# Reading a Nanobody Interface: Changes Against a Bacterial ABM Domain

The target is an ABM domain-containing protein from bacteria, and the binder is a nanobody of 114 residues, numbered sequentially along the chain shown.

Target sequence: MAVCTIFDMPGVSQAQYEAVCRDLNHGKLLTSLSDWPGGGILSHTSGPTPTGWRVIDVWESEEDFRRFGEMLGPLMQKHGFPNIQPQVFPVHNLVNRGVGQTR

Starting design: DVQLQESGGGLVQAGGSLRLSCAASGSEAEFHSSGWWRQAPGKEREFVARIRRDGSTKLADSVKGRFTISIDSAENTLALQMNRLKPEDTAVYYCFAFDYGFYWGQGTQVTVSS

Predicted structure:
Amino acid sequence: MAVCTIFDMPGVSQAQYEAVCRDLNHGKLLTSLSDWPGGGILSHTSGPTPTGWRVIDVWESEEDFRRFGEMLGPLMQKHGFPNIQPQVFPVHNLVNRGVGQTR
Amino acid sequence: DVQLQESGGGLVQAGGSLRLSCAASGSEAEFHSSGWWRQAPGKEREFVARIRRDGSTKLADSVKGRFTISIDSAENTLALQMNRLKPEDTAVYYCFAFDYGFYWGQGTQVTVSS
Repeated sequence: MAVCTIFDMPGVSQAQYEAVCRDLNHGKLLTSLSDWPGGGILSHTSGPTPTGWRVIDVWESEEDFRRFGEMLGPLMQKHGFPNIQPQVFPVHNLVNRGVGQTR
Repeated sequence: DVQLQESGGGLVQAGGSLRLSCAASGSEAEFHSSGWWRQAPGKEREFVARIRRDGSTKLADSVKGRFTISIDSAENTLALQMNRLKPEDTAVYYCFAFDYGFYWGQGTQVTVSS
């Protein structure tokens, strides 16, 4: 069952987010879904909020998210993230624009 | 609310042993996985060992055969048995745990003298 995960991270900067991305992808930012180690990610959205940074992901399964979390957690600690409890809920409907669309 | 607290660090001579423990408070569920990272001064953080809910383990090549990771689910504690310690094992050791959330402790210093 697909799940949505929300990380709302007060005090986290774009630089901290990108540092984690580079550790996940051999020094490169994450710019394609195939860049995520372990697979299973369906959608990734990240951006600044008034208080910090927010990431919203959709995963094919809770297991895919948990497997990724094993890799992610130590990297968040390495780069000074606070301890974060994500919101996790089942996906009822996911609608995205088709492949190859660029704006 | 989950809090992790490491203990068991200290000063030991090369060839000696230490046992690190990590206690979780506020946790009422089993973690998907938990383990240890370490960081020496001026170096990047290095994976040491982890154990999953199903009992499977992974250890870094640098510690295989010397370190053992285990969990006492009745006491909700994670342990790292460190044998045949070397000066290169000197670092701050951090426990971590994951189950949806990402948790880590404040670290415990391990110093191995030659």

Nothing here was measured: the structures are computed, and every effect on binding is a model's prediction.

The starting design lies across the target's helical stretch from Glu62 to Lys78 and reaches the nearby loop at Asn83 to Pro86. Three of its salt bridges span the interface: binder Asp99 with the target's Arg66, Arg52 with Glu70, and Glu44 with Lys78. Binder Phe102 packs among the target's Phe7, Gly69, Leu72, Gly73 and Met76, while Tyr100 hydrogen-bonds to Glu62. Each candidate below changes the running best, which at first is this design.

1. What happens when His32 to Phe and Tyr100 to Leu are made together? In the binder's first loop, His32 packs on the target's Arg66; in the third, Tyr100 packs on Glu62 and Val88 and hydrogen-bonds to Glu62. The pair is predicted to improve binding, and it becomes the running best. Phe32 now covers Glu70 as well as Arg66, and Leu100 trades the hydrogen bond for packing on Phe65, Arg66 and Val88. Greater nonpolar contact may be the reason, though the two changes cannot be separated.

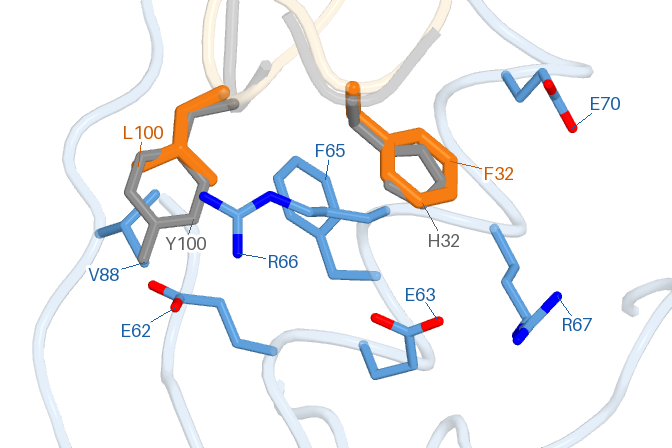
His32 to Phe and Tyr100 to Leu, with old side chains in gray, new ones in orange and the target's Glu62, Glu63, Phe65, Arg66, Arg67, Glu70 and Val88 in blue. These views use one predicted model apiece and draw its polar contacts as dashes; a bond that most other predictions lack is treated as absent in the text.

2. Suppose Phe32 goes to His and Leu100 to Ser. Phe32 packs on the target's Arg66 and Glu70, Leu100 on Phe65, Arg66 and Val88. How does the pair fare? Computed binding goes down, and the running best stays. His32 keeps only Arg66, and Ser100 makes just slight contact with its neighbors. Serine is probably too small and polar to replace leucine's nonpolar cover, but the histidine may share the blame.

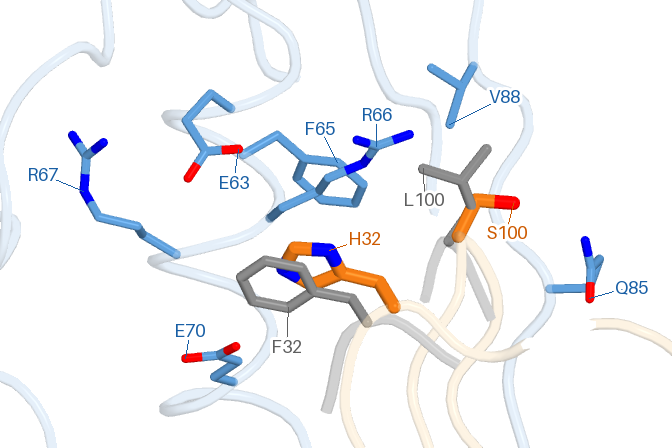
Phe32 to His and Leu100 to Ser, near the target's Glu63, Phe65, Arg66, Arg67, Glu70, Gln85 and Val88.

3. Binder Phe98, in the third loop, packs on the target's Arg66, Gly69 and Glu70. What does Phe98 to Arg do? It is predicted to impair binding, so the running best is kept. The Arg98 side chain hydrogen-bonds to the backbone of Arg66 and still packs on Gly69, but the contacts of binder Phe32 and Ser33 with Glu70 disappear. A likely cost is a second positive charge beside the target's Arg66.

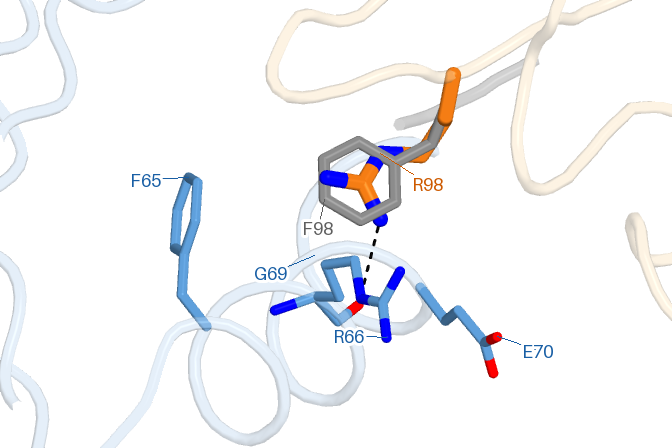
Phe98 to Arg, near the target's Phe65, Arg66, Gly69 and Glu70.

4. Can Arg52 to His and Tyr103 to Arg be made at once? Arg52, in the second loop, forms a salt bridge with the target's Glu70; Tyr103 packs on Asn83 and hydrogen-bonds to Gln85. The combination is predicted to be very harmful and is set aside. The model settles on no reliable placement, so new contacts cannot be read. Weakening the charge pairing with Glu70 may contribute, but this candidate cannot say which change matters more.

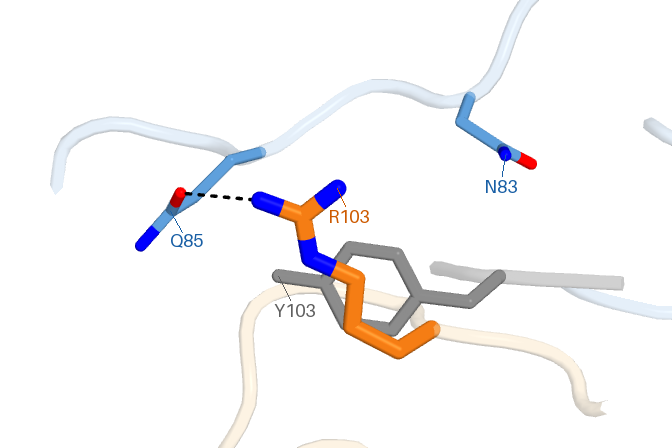
Tyr103 to Arg, near the target's Asn83 and Gln85.

5. Now take Phe96 to Pro with Tyr103 to Asn. Phe96 packs on the target's Pro74, and Tyr103 has the same contacts with Asn83 and Gln85 as before. What is the effect? Computed binding falls steeply, leaving the running best in place. Again the predicted placement is too uncertain to interpret. Both changes remove an aromatic ring, which may matter, but their shares are unknown.

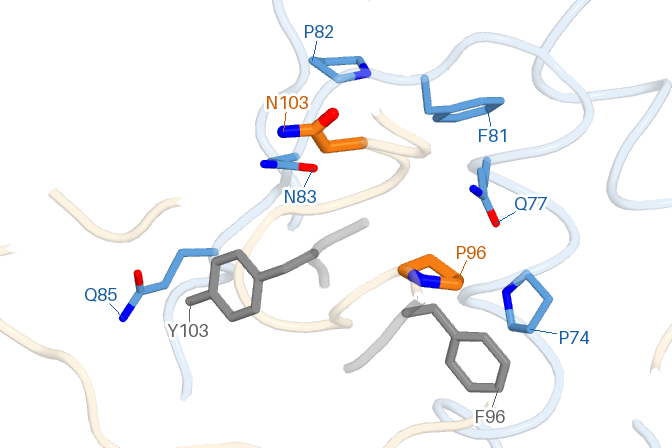
Tyr103 to Asn and Phe96 to Pro, laid onto the earlier design's pose, near the target's Pro74, Gln77, Phe81, Pro82, Asn83 and Gln85.

6. Ser33 both packs on and hydrogen-bonds to the target's Glu70. Would Ser33 to Pro be tolerated? No: it is predicted to be severely harmful, and the running best stands. Pro33 still packs on Glu70 but makes no hydrogen bond, and neighboring Phe32 loses its packing on Arg66 and Glu70. Proline has no hydroxyl to offer the glutamate, which probably accounts for part of the drop.

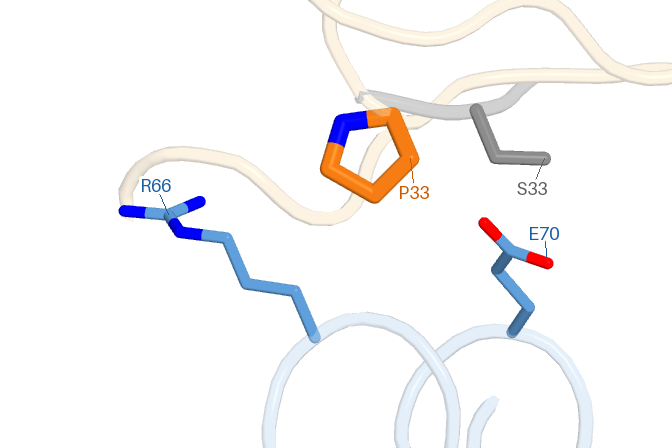
Ser33 to Pro, near the target's Arg66 and Glu70.

7. What does Tyr103 to Arg do by itself, given that Tyr103 packs on the target's Asn83 and hydrogen-bonds to Gln85? Binding is predicted to suffer badly, so this change alone is enough to do harm, and it is not carried forward. Arg103 keeps the hydrogen bond to Gln85 but not the packing on Asn83, while binder Phe32 lets go of Arg66 and Glu70. Losing the aromatic ring may be part of the cause.

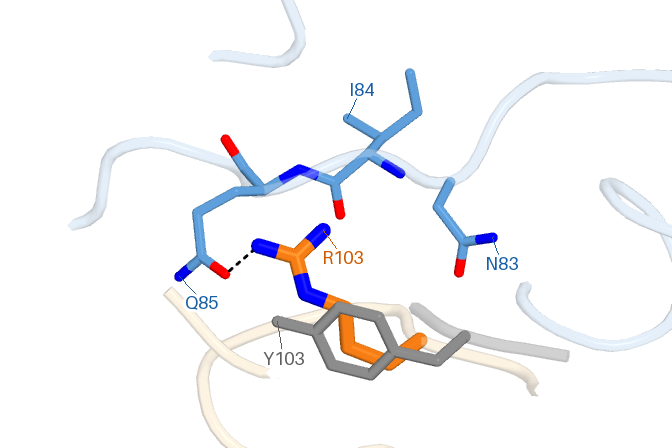
Tyr103 to Arg, near the target's Asn83, Ile84 and Gln85.

8. Gly101 has no side chain and only brushes the target's Ile84, Gln85 and Pro86. What if Gly101 goes to Tyr? This change is predicted to be helpful and joins the running best. Tyr101 packs on Gln85 and Pro86, and the backbone of binder Phe102 now hydrogen-bonds to Gln85. The probable gain is a broad aromatic surface where there was almost none.

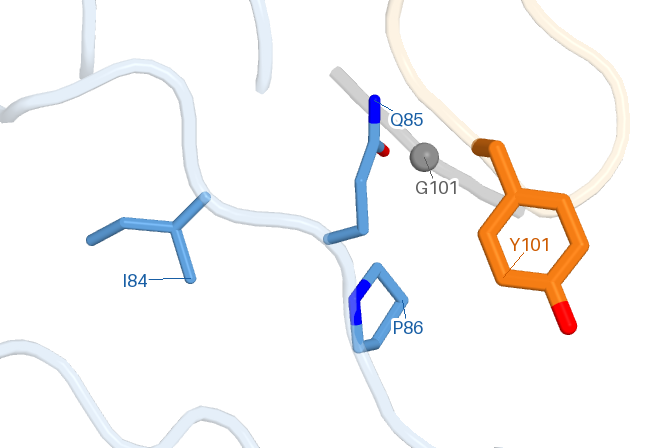
Gly101 to Tyr, near the target's Ile84, Gln85 and Pro86.

9. Asp99 packs on the target's Arg66 and forms a salt bridge with it. What follows from Asp99 to Pro? Computed binding goes down a long way, and the running best is unchanged. No trustworthy placement emerges, so the new contacts stay unknown. Proline carries no charge and cannot pair with the arginine, a plausible main cause.

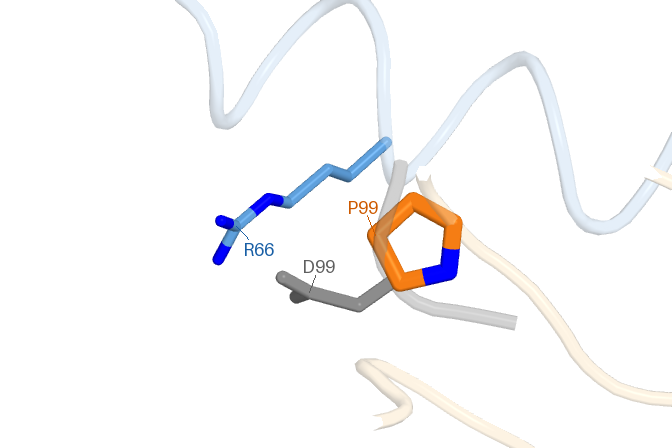
Asp99 to Pro, near the target's Arg66.

10. In the running best, Tyr103 now has only light contact with the target's Gln85. Is Tyr103 to Ile therefore harmless? Far from it; a large loss of binding is predicted, and the change is dropped. Ile103 packs on Asn83, and Phe102 gains contacts, but Phe96 loses Gly73 and Pro74 and Leu100 loses Arg66. These mixed shifts do not explain so large an effect.

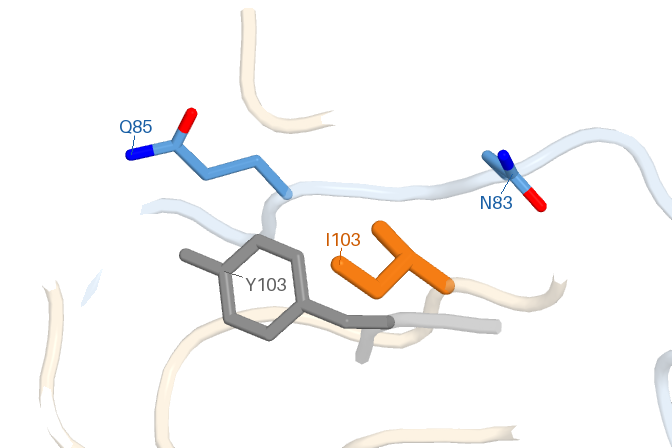
Tyr103 to Ile, near the target's Asn83 and Gln85.

11. Phe102 packs on the target's Phe7, Gly69, Gly73, Met76 and Pro86, and its backbone hydrogen-bonds to Gln85. How does Phe102 to Asn compare? It is predicted to be harmful, and the running best remains. Asn102 packs only on Gly73, its backbone now bonding to Asn83, and binder Arg45 loses Gln77. A small polar side chain is presumably a poor filler for this largely nonpolar patch.

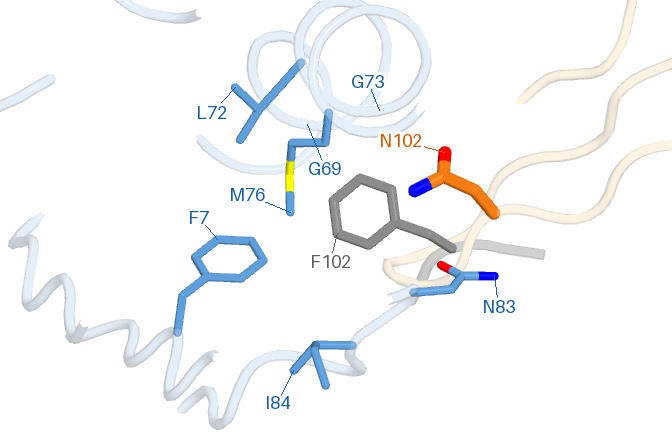
Phe102 to Asn, near the target's Phe7, Gly69, Leu72, Gly73, Met76, Asn83 and Ile84.

12. What of Phe32 to Tyr together with Phe102 to Leu? Phe32 packs on the target's Arg66, Arg67 and Glu70; Phe102 has the broad contacts just described. Binding is predicted to weaken, and neither change is kept. Tyr32 holds its old contacts and adds packing and a hydrogen bond at Glu63, while Leu102 packs only on Gly73 and Pro74. The smaller side chain at 102 may outweigh the gain at 32, but the pair does not prove it.

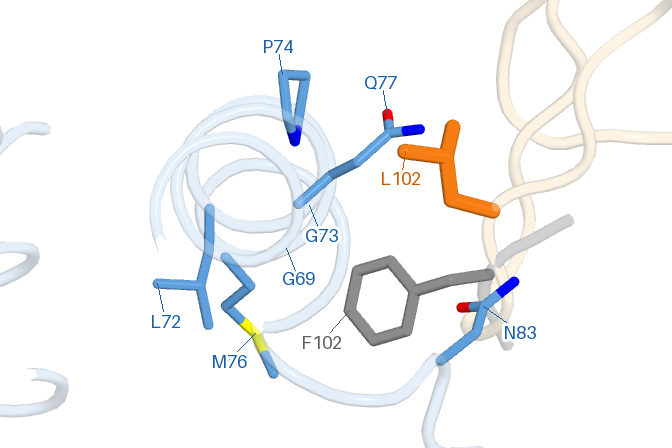
Phe102 to Leu, near the target's Gly69, Leu72, Gly73, Pro74, Met76, Gln77 and Asn83.

13. Next, Ser33 goes to Gly and Phe102 to Trp. Ser33 packs on and hydrogen-bonds to the target's Glu70, and Phe102 fills its usual patch. Does the larger ring help in this setting? The pair is predicted to impair binding greatly, and the running best holds. Gly33 hardly meets Glu70, while Trp102 packs only on Gly73 and its side chain hydrogen-bonds to the backbone of Gly69. Loss of the serine hydroxyl is one likely cost; tryptophan's share is unresolved.

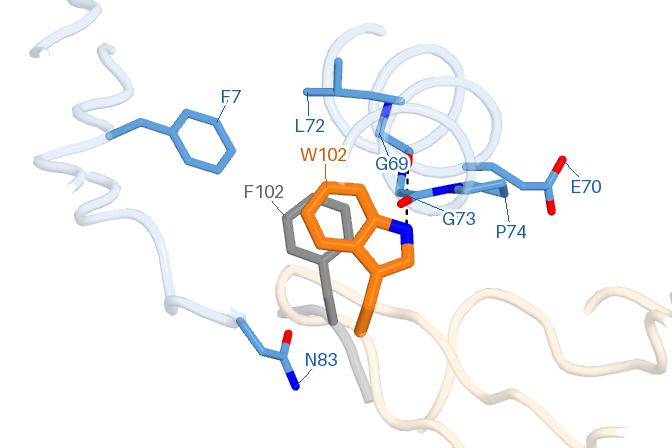
Phe102 to Trp, near the target's Phe7, Gly69, Glu70, Leu72, Gly73, Pro74 and Asn83.

14. Can another nonpolar side chain stand in for Phe32, which packs on the target's Arg66, Arg67 and Glu70? The change is Phe32 to Ile. Predicted binding drops heavily, so phenylalanine stays. The modelled placement is not dependable enough to show new contacts. Isoleucine is nonpolar but lacks a flat aromatic ring, which may be what the charged surface here favors.

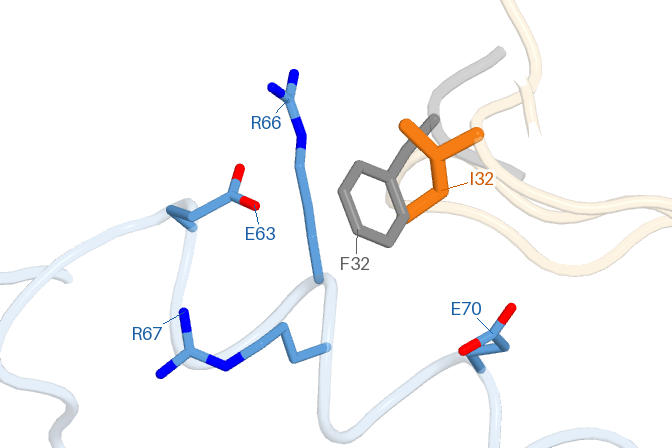
Phe32 to Ile, near the target's Glu63, Arg66, Arg67 and Glu70.

15. Consider Tyr101 to His with Phe102 to Ile. Tyr101 packs on the target's Gln85 and Pro86, Phe102 on Phe7, Gly69, Gly73, Met76 and Pro86. What becomes of binding? It is predicted to decline, and the running best is retained. His101 shifts to Asn83 and Ile84, and Ile102 reaches only Gly73 and Pro74. Reduced aromatic cover is a reasonable suspect, with the two contributions unseparated.

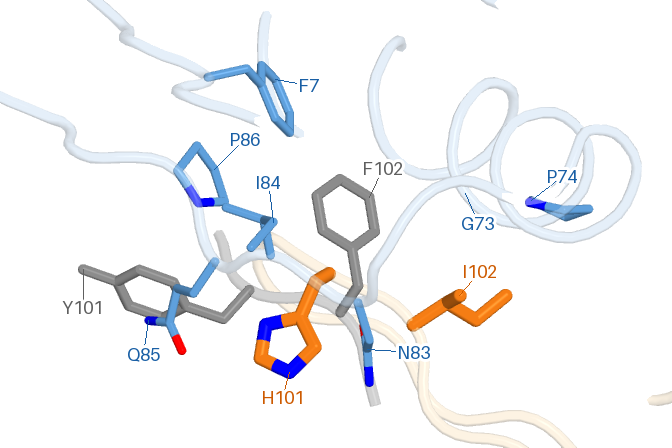
Phe102 to Ile and Tyr101 to His, near the target's Phe7, Gly73, Pro74, Asn83, Ile84, Gln85 and Pro86.

16. Leu100 packs on the target's Phe65, Arg66 and Val88. What does Leu100 to Pro change? Computed binding goes down, and leucine is kept. Pro100 holds Phe65 and gains Pro86 but loses Arg66 and Val88, and binder Ser33 no longer packs on Glu70. Proline's shorter, more rigid side chain probably covers this patch less well.

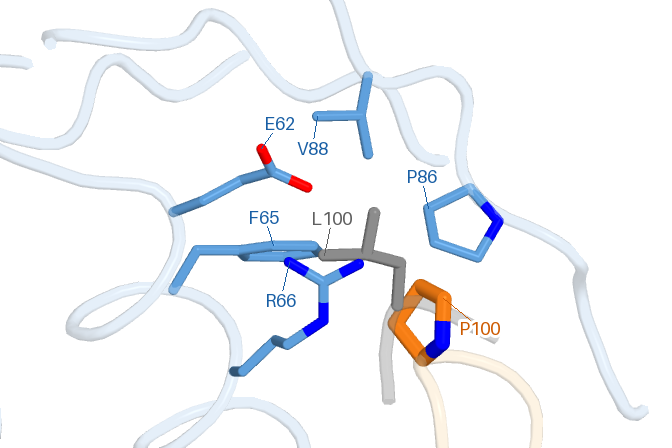
Leu100 to Pro, near the target's Glu62, Phe65, Arg66, Pro86 and Val88.

17. How do Phe32 to Gly and Phe102 to Trp fare together? Phe32 packs on the target's Arg66, Arg67 and Glu70, and Phe102 again fills its patch. The result is predicted to be much worse than the running best, which stays. Gly32 has no lasting contact with the target; Trp102 packs on Gly69, Glu70, Gly73 and Pro74, and its side chain hydrogen-bonds to the backbone of Gly69. Those contacts evidently do not make up for the rest, and the missing ring at 32 is a likely factor.

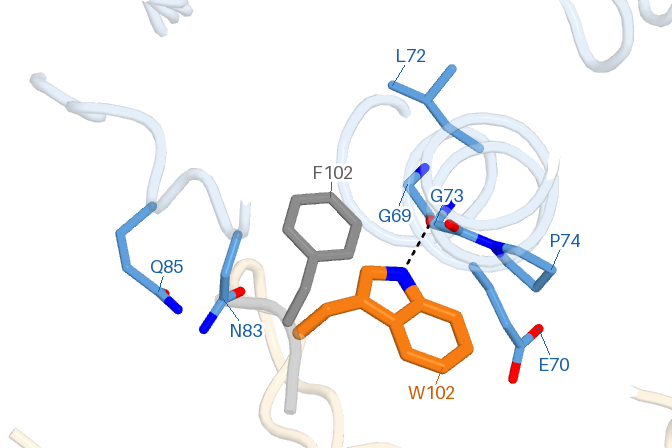
Phe102 to Trp, near the target's Gly69, Glu70, Leu72, Gly73, Pro74, Asn83 and Gln85.

18. Phe98 packs on the target's Phe65, Arg66, Gly69 and Glu70. What if Phe98 goes to Asn? Binding is predicted to improve, and the change enters the running best. The Asn98 side chain hydrogen-bonds to the backbone of Arg66 and packs on Glu70, while binder Phe32 also reaches Glu63. Asparagine may suit this polar spot because it can form that bond without adding a positive charge.

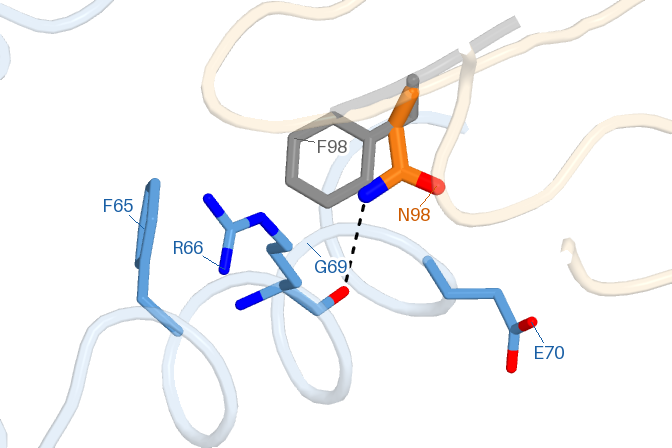
Phe98 to Asn, near the target's Phe65, Arg66, Gly69 and Glu70.

The overall best is the eighteenth candidate, which carries His32 to Phe, Tyr100 to Leu, Gly101 to Tyr and Phe98 to Asn. It is predicted to bind far better than the starting design.

Final design: DVQLQESGGGLVQAGGSLRLSCAASGSEAEFFSSGWWRQAPGKEREFVARIRRDGSTKLADSVKGRFTISIDSAENTLALQMNRLKPEDTAVYYCFANDLYFYWGQGTQVTVSS

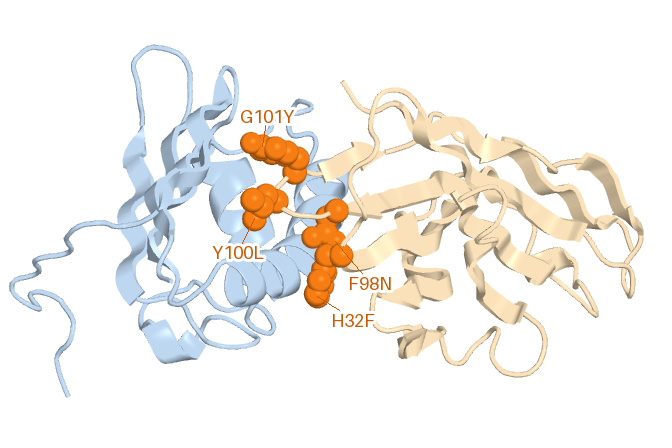
The whole final complex, with the target in pale blue, the binder in pale orange and the side chains that differ from the start as orange spheres.

What does this target want from a binder? Around its Arg66 and Glu70, the predictions favor a flat aromatic at binder position 32, where phenylalanine does well and isoleucine alone does badly; tyrosine was tried only alongside another change. They favor serine at 33, able to hydrogen-bond to Glu70, and an acid at 99 to pair with Arg66. Position 98 favors a small, neutral, polar side chain: asparagine is predicted to beat phenylalanine, and arginine to lose to it.

Toward the target's Phe65, Val88 and the 83 to 86 loop, the predictions favor leucine at 100 and tyrosine at 101. Phenylalanine is the best choice tried at 102, but only asparagine was tested there alone, so the verdicts on leucine, isoleucine and tryptophan stay tentative. Tyrosine is strongly favored at 103, though its contacts do not fully show why. In the final model, binder Arg50 and Arg52 both pair with Glu70, and Glu44 pairs with Lys78, which makes these charges sensible to keep.

The predictions advise against proline at 33, 99 and 100, and against arginine at 98 and 103. Proline at 96 is also suspect, though it was tried only with a second change.